# Fitting a helical minibinder to an M67 family peptidase

How can a small protein cover exposed hydrophobic side chains while accommodating the charges around them? This site on an M67 family peptidase from Candidatus Solibacter sp. poses that problem, mixing leucine, proline and tryptophan with arginine and glutamate. All structures and binding outcomes here were predicted by computer, and none was measured.

Target sequence: MIRIEAAAWERMLEHARSCYPEEACGAMVGVRQDALKCVWSAVPLDNVWAGSRRSHYRVDPSELLGIERAAQQQGGEVLGIYHSHPDEEAYFSQTDLQNACPWYCYLVLSIRAGVFAGASGWQPDEDLSAAAEEPLWLPGASGEESKCPGS

Starting binder, 67 residues: QEEEKRFERIKKRFEWLEKRIDKLEKKLKDSDDDERLRRLLQDLIQMFMEFYDAFAKYIPKHFFFPQ

The predicted pose of the binder on its target:
Amino acid sequence: MIRIEAAAWERMLEHARSCYPEEACGAMVGVRQDALKCVWSAVPLDNVWAGSRRSHYRVDPSELLGIERAAQQQGGEVLGIYHSHPDEEAYFSQTDLQNACPWYCYLVLSIRAGVFAGASGWQPDEDLSAAAEEPLWLPGASGEESKCPGS
Amino acid sequence: QEEEKRFERIKKRFEWLEKRIDKLEKKLKDSDDDERLRRLLQDLIQMFMEFYDAFAKYIPKHFFFPQ
């Protein structure tokens, strides 16, 4: 399960809308407890894809690792990556899977005509042969505020 | 115990990266010119090296130099 605190969720939505019609991407920072991945912070990253960023994203490994270091100093870790699909469904593509790191979870946000249209969470297997859909617990979806352990 | 679990996760990441890099190098050797695979390989190598610099003090030397 991927649980997202309200501030992190609002940051992701703002970032994804501001990047439309290009793909936004960023890091999800938080803690894991058993099967629960609890995101307390979203860190926007530049999409450094050289071609059309409407359908692709790329993260600079150096920037991502800088976020890993900062998260560790705050008692957390990078749990995964979020990115947006402009005018497409919130699904995890074969391209997304082939570029994935299996220790990250992945959150996909659909932005249609600049408006949030849905989200899905994914966990790649170690061989990158498939990704399993992860349940999402988003602010306002259950009517309760998101709660992370140790926050 | 939490630090040992964290060490084992980091170790698994390095093992995975090494295997992935080897696989992509073989694919590129068989494919004449695949810019997408070349870029991915470069990013994985950079990630491997930067993970090593960031976490090397938490990884026993025998992990990288089995004897």

In the starting model, the binder's first helix lay against the target's Pro102, Trp103 and Leu128, and its second ran past the target's Arg58, Pro61 and Leu65. Each mutant was made from the best design so far and compared with it.

## Mutant 1

Changing arginine 39 to histidine and glutamate 50 to lysine was computed to be neutral for binding. On the second helix, His39 still touched the target's Arg58 without the former clash of positive charges. Lys50 kept the target's Leu65 but lost the hydrogen bond to Ser62. A gain may have offset a loss, or neither mattered much. The starting design stayed.

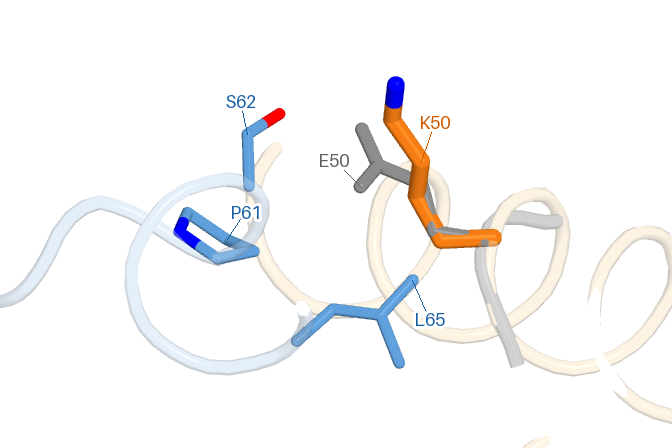
Glutamate 50 to lysine near target Pro61, Ser62 and Leu65, with the old side chain gray, the new one orange and target residues blue. These views use one predicted model apiece and draw its polar contacts as dashes; the text counts only contacts that most of the models share.

## Mutant 2

With tryptophan 16 changed to tyrosine and leucine 17 to glutamine, predicted binding was greatly reduced. On the first helix, Trp16 had rested on the target's Pro102, Trp103 and Leu128 and hydrogen-bonded to the Glu126 backbone, while Leu17 also touched Trp103. The mutant could not be placed reliably, but a smaller ring and a polar neighbor plausibly covered this hydrophobic patch poorly. Both edits were dropped.

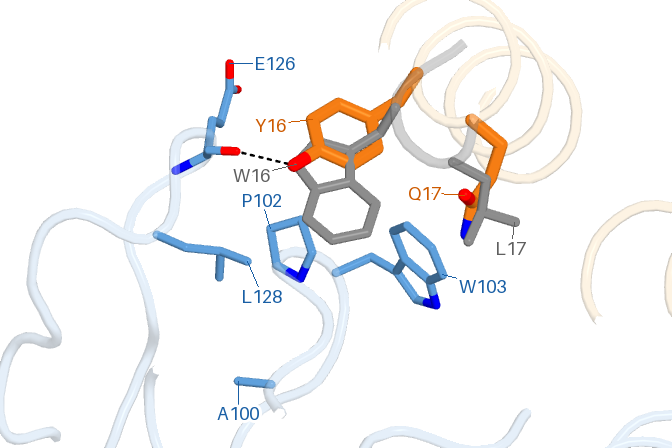
Tryptophan 16 to tyrosine and leucine 17 to glutamine, with target Pro102, Trp103, Glu126 and Leu128.

## Mutant 3

Changing arginine 6 to threonine and arginine 20 to isoleucine was expected to weaken binding severely. Arg6 had touched the target's Gln72, and Arg20 had hydrogen-bonded to its Gln98 backbone, a bond that isoleucine's side chain cannot make. No dependable pose emerged to show which loss mattered, and the arginines stayed.

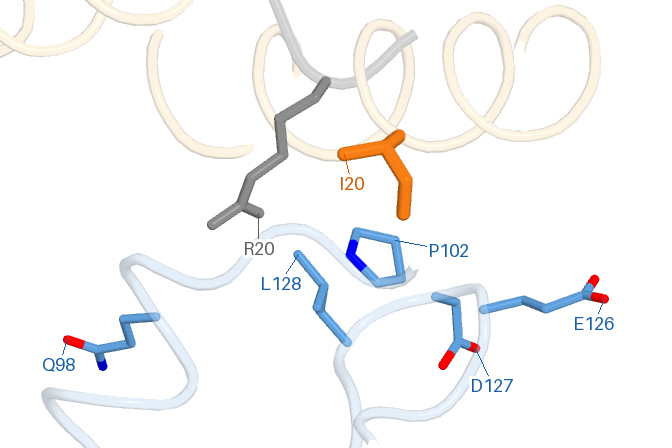
Arginine 20 to isoleucine, with target Gln98, Pro102 and Leu128.

## Mutant 4

Together, arginine 9 to tyrosine, tryptophan 16 to valine and phenylalanine 51 to aspartate greatly impaired predicted binding. Arg9 had lacked a steady partner, but the other edits removed the rings lying against the target's Trp103 and Leu65. The new pose was uncertain, though lost hydrophobic cover was a reasonable suspect. All were discarded.

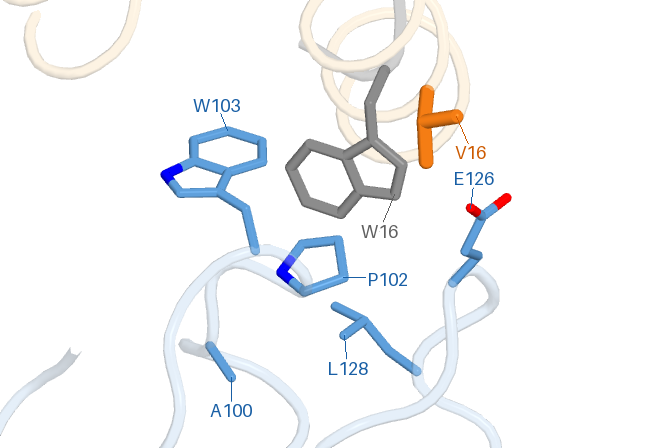
Tryptophan 16 to valine, laid onto the earlier pose, with target Pro102, Trp103 and Leu128.

## Mutant 5

The mutant with glutamate 50 to aspartate and alanine 54 to isoleucine was predicted to be the weaker binder. Both original residues had touched the target's Leu65. Aspartate may have been too short for Glu50's bond to target Ser62, and branched isoleucine may have fitted awkwardly, but no trustworthy pose was available to check. Neither was kept.

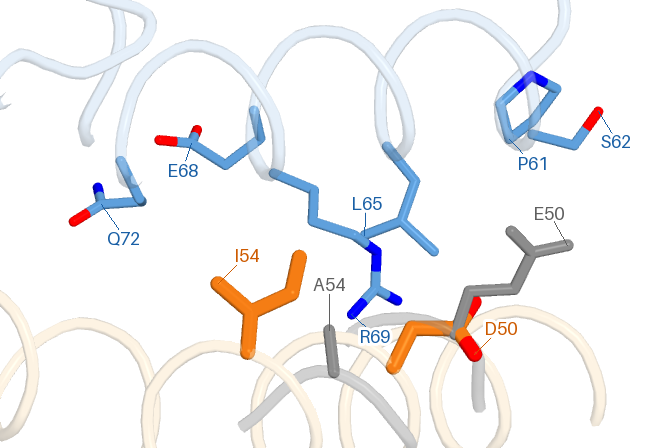
Alanine 54 to isoleucine and glutamate 50 to aspartate, with target Ser62, Leu65 and Glu68.

## Mutant 6

Changing glutamate 50 to leucine and alanine 54 to tryptophan was computed to favor binding. Leu50 gave up the hydrogen bond but nestled against the target's Pro61, Ser62 and Leu65. Trp54 extended beyond Leu65 to the target's Glu68, Arg69 and Gln72. Long polar side chains have hydrocarbon stems, which a broad ring can cover. The pair shared the credit, and this became the best design so far.

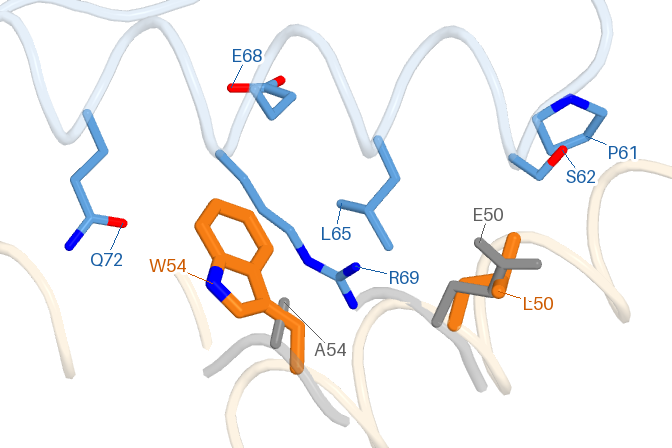
Glutamate 50 to leucine and alanine 54 to tryptophan, with target Pro61, Leu65, Glu68, Arg69 and Gln72.

## Mutant 7

With aspartate 43 changed to glutamate and tryptophan 54 to tyrosine, modelled binding was reduced. Glu43 preserved the salt bridge to the target's Arg58 but left Pro61. Tyr54 reached the target's Leu65 and Arg69 but missed Glu68 and Gln72. Conserving charge and aromatic character evidently did not conserve the fit, and both edits were set aside.

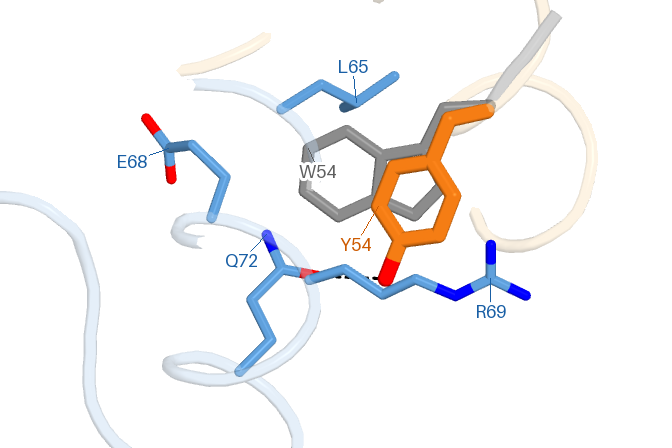
Tryptophan 54 to tyrosine, with target Leu65, Glu68, Arg69 and Gln72.

## Mutant 8

Changing leucine 17 to phenylalanine and tryptophan 54 to glutamate was expected to weaken binding sharply. Phe17 still touched the target's Trp103. Glu54 formed a salt bridge with the target's Arg69 but lost Glu68 and Gln72, while the binder's Asp43 and Gln46 slipped off target Pro61. An exposed ion pair was probably a poor substitute for broad packing. Neither edit was retained.

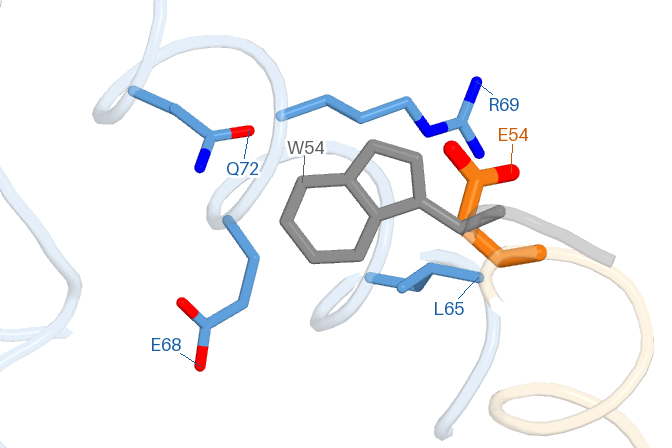
Tryptophan 54 to glutamate, with target Leu65, Glu68, Arg69 and Gln72.

## Mutant 9

Arginine 13 to valine with arginine 20 to glutamate greatly impaired predicted binding. Arg13 had paired with the target's Glu68 and leaned on Trp103, while Arg20 had hydrogen-bonded to target Gln98. Neither replacement can donate such bonds through its side chain, a possible explanation that the unresolved pose could not confirm. The arginines remained.

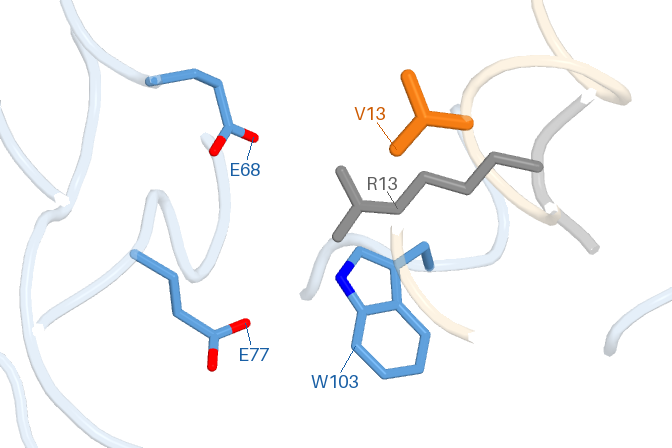
Arginine 13 to valine, with target Glu68, Glu77 and Trp103.

## Mutant 10

The mutant with arginine 36 to lysine and glutamine 46 to asparagine was predicted to bind about equally well. Arg36 had only grazed the target's Thr95, whereas Lys36 touched its Trp49 and hydrogen-bonded to His56. Asn46, though shorter, still reached target Pro61. The added contacts brought no evident net benefit, so the best design so far stood.

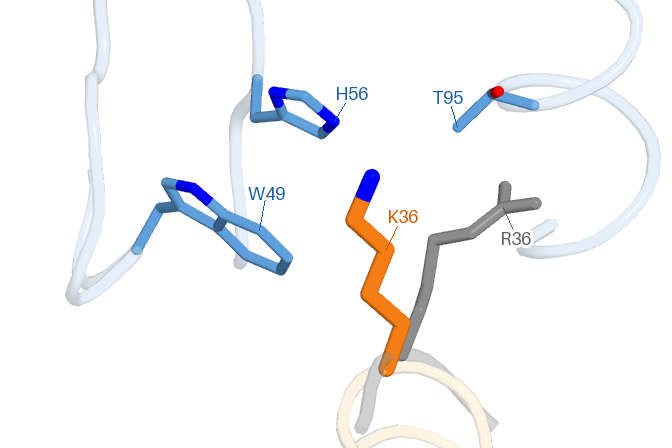
Arginine 36 to lysine, with target Trp49, His56 and Thr95.

## Mutant 11

Changing arginine 6 to phenylalanine and arginine 39 to alanine was computed to help binding. Phe6 took over the contact with the target's Gln72, while Ala39 only brushed its Trp49 and Arg58. A flat ring may have suited the glutamine, and removing a positive charge beside Arg58 may have helped, although that had brought no net gain in mutant 1. Both edits were carried forward.

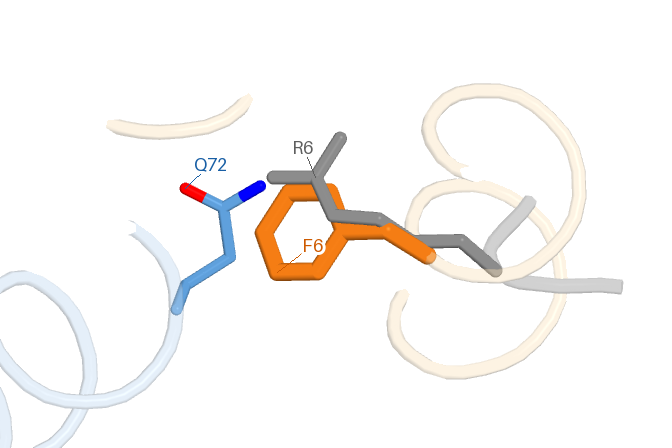
Arginine 6 to phenylalanine, with target Gln72.

## Mutant 12

With glutamate 35 changed to methionine, arginine 36 to aspartate and leucine 40 to threonine, predicted binding fell. Position 35 had no steady partner either way. Arg36, which by now touched the target's His56 and Thr95 and hydrogen-bonded to Asn99, gave way to an aspartate with no lasting contact. Thr40 traded packing on Asn99 for a hydrogen bond. The shorter side chains probably covered these loops less well, and the set was dropped.

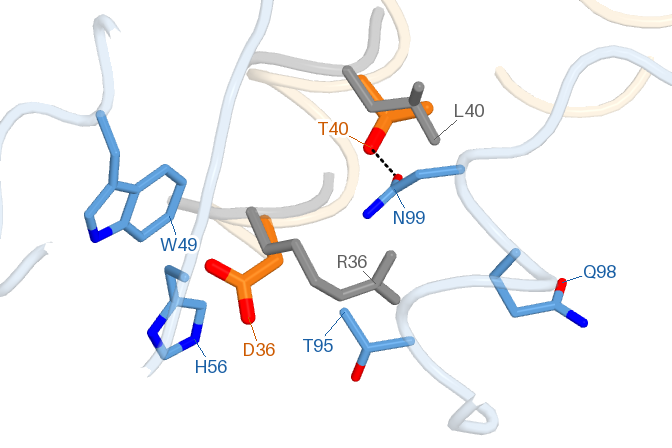
Arginine 36 to aspartate and leucine 40 to threonine, with target His56, Thr95 and Asn99.

## Mutant 13

Changing arginine 13 to glutamate, alanine 39 to aspartate and leucine 40 to tyrosine was expected to weaken binding greatly. Asp39 gained a salt bridge to the target's Arg58, and Tyr40 added packing on its Gln98 and a hydrogen bond to the Ala100 backbone. Glu13 still touched target Trp103 but lost the salt bridge to Glu68. That charge reversal plausibly outweighed the gains, though it was not tested alone. None was kept.

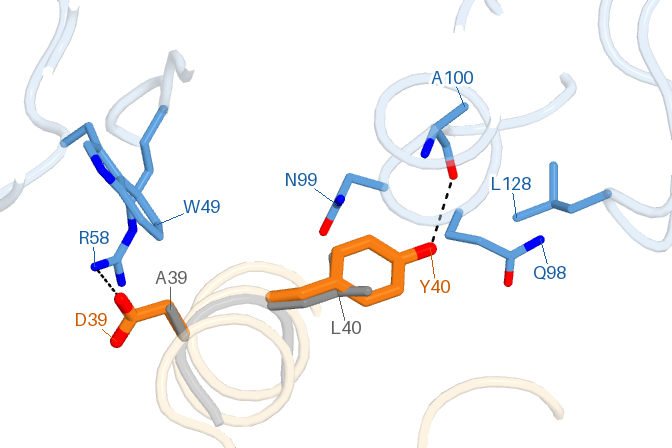
Leucine 40 to tyrosine and alanine 39 to aspartate, with target Arg58, Gln98, Asn99 and Ala100.

## Mutant 14

Arginine 9 to phenylalanine, leucine 17 to isoleucine and arginine 20 to alanine together severely impaired modelled binding. Arg9 had skimmed the target's Glu77, Leu17 had rested on Trp103, and Arg20 had bonded to Gln98. As with earlier replacements of Arg20, no reliable pose was found, which suggested its importance without isolating it. All were discarded.

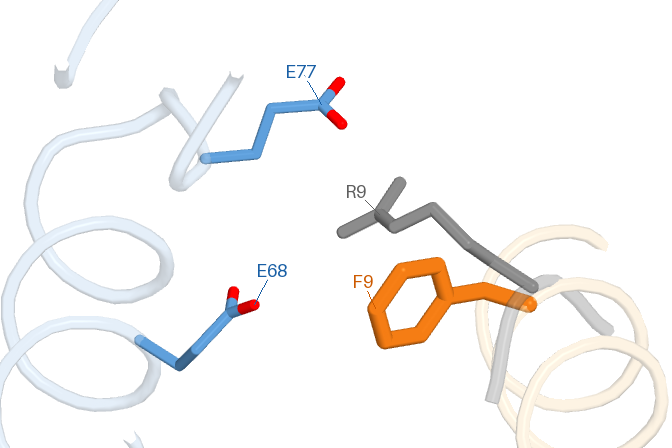
Arginine 9 to phenylalanine, laid onto the earlier pose, with target Glu68 and Glu77.

## Mutant 15

The mutant with glutamate 35 to arginine and phenylalanine 51 to isoleucine was predicted to bind more weakly. Position 35 again made no steady contact. Ile51 hardly reached the target's Leu65, where Phe51 had packed, so size and shape seemed to matter beyond hydrophobicity. Neither edit was adopted.

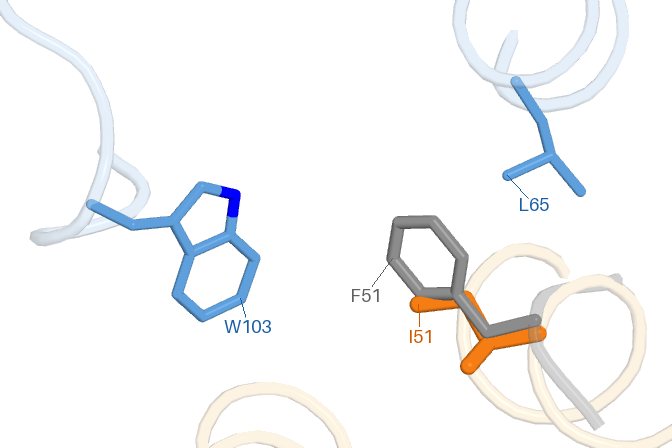
Phenylalanine 51 to isoleucine, with target Leu65 and Trp103.

## Mutant 16

Changing phenylalanine 6 to tyrosine and leucine 40 to isoleucine was computed to hurt binding. Tyr6 only grazed the target's Gln72 and Glu77, while Ile40 kept leucine's contact with target Asn99. The added hydroxyl may have displaced the ring, or isoleucine's branching may have suited the helix less. Both were dropped.

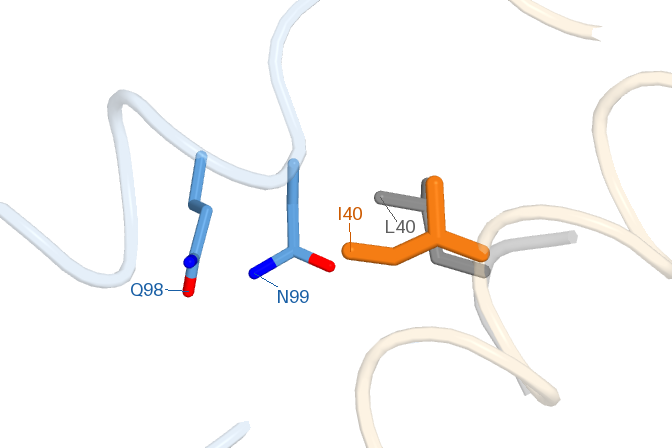
Leucine 40 to isoleucine, with target Gln98 and Asn99.

## Mutant 17

With aspartate 22 changed to valine, arginine 36 to glutamate and leucine 50 to glycine, predicted binding was enhanced. Position 22 remained without a steady partner. Glu36 left the target's Thr95 and Asn99, touching Trp49 and hydrogen-bonding to His56. Gly50 surrendered most of leucine's packing, and the binder's Trp54 left target Leu65, but its Arg13 gained a salt bridge to target Glu77. These contacts did not clearly explain the gain, since Lys36 had made similar ones without net benefit. All three edits were carried forward.

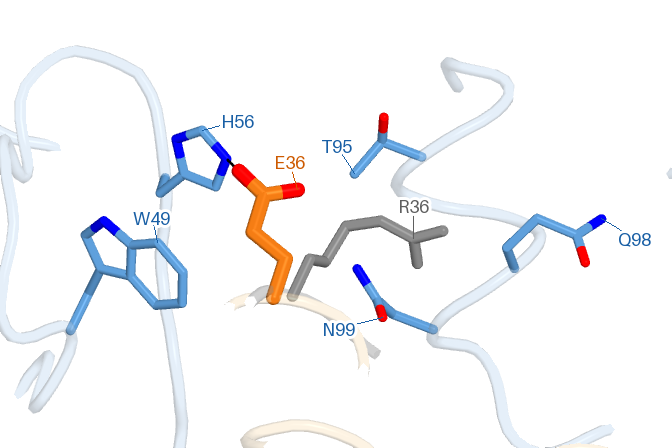
Arginine 36 to glutamate, with target Trp49, His56, Thr95 and Asn99.

## Mutant 18

Changing glutamate 15 to serine, lysine 27 to methionine and glutamate 35 to glutamine was expected to weaken binding. None of these positions steadily touched the target before or after, yet the pose shifted. The binder's Arg13 lost target Glu77, and its Arg20 lost the hydrogen bonds to target Gln98. Why the binder moved was unclear, and the edits were rejected.

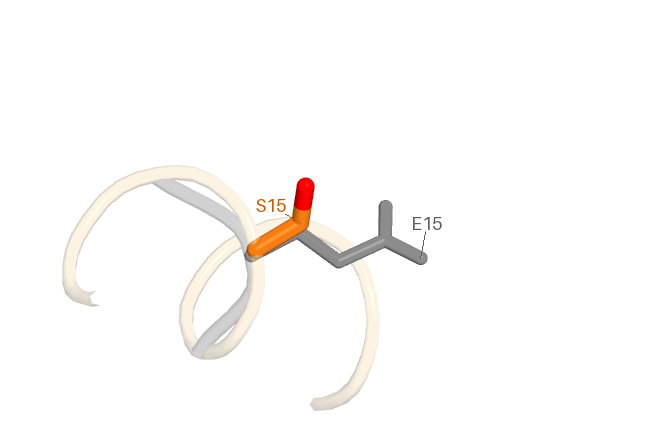
Glutamate 15 to serine, with no target residue close enough to be drawn.

## The final design

Mutant 17 was the best overall, with a confidently modelled interface and far better predicted binding than the start. It carried Phe6, Val22, Glu36, Ala39, Gly50 and Trp54.

Final sequence: QEEEKFFERIKKRFEWLEKRIVKLEKKLKDSDDDEELRALLQDLIQMFMGFYDWFAKYIPKHFFFPQ

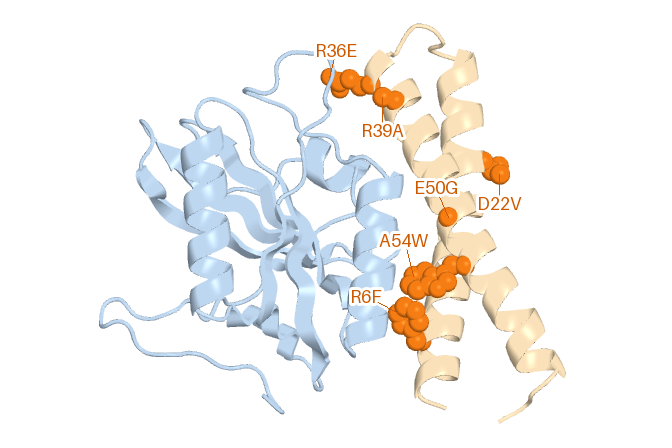
The final complex, with the target pale blue, the binder pale orange and side chains that differ from the start as orange spheres.

## What this target wants

On the binder's first helix, the predictions favored Trp16 and Leu17 over the hydrophobic patch around target Trp103, and Phe6 against target Gln72. They also favored long, positive hydrogen-bond donors: Arg13 for the target's Glu68 and Glu77, Arg9 for Glu77, and Arg20 for Gln98.

On the second helix, they favored large rings, with Phe51 on the target's Leu65 and Trp54 across its Glu68, Arg69 and Gln72. Asp43 supplied a short acid for target Arg58, while Leu40, Gln46 and Met47 packed against target Asn99, Pro61 and Cys101, respectively. Positions 36, 39 and 50 accepted more varied chemistry.

Because edits always came in groups, these preferences remain inferences. The predictions argued against shrinking the rings at 16, 51 and 54, replacing Arg13 or Arg20, trading broad packing for an exposed salt bridge, and assuming that positions outside the interface can be changed freely.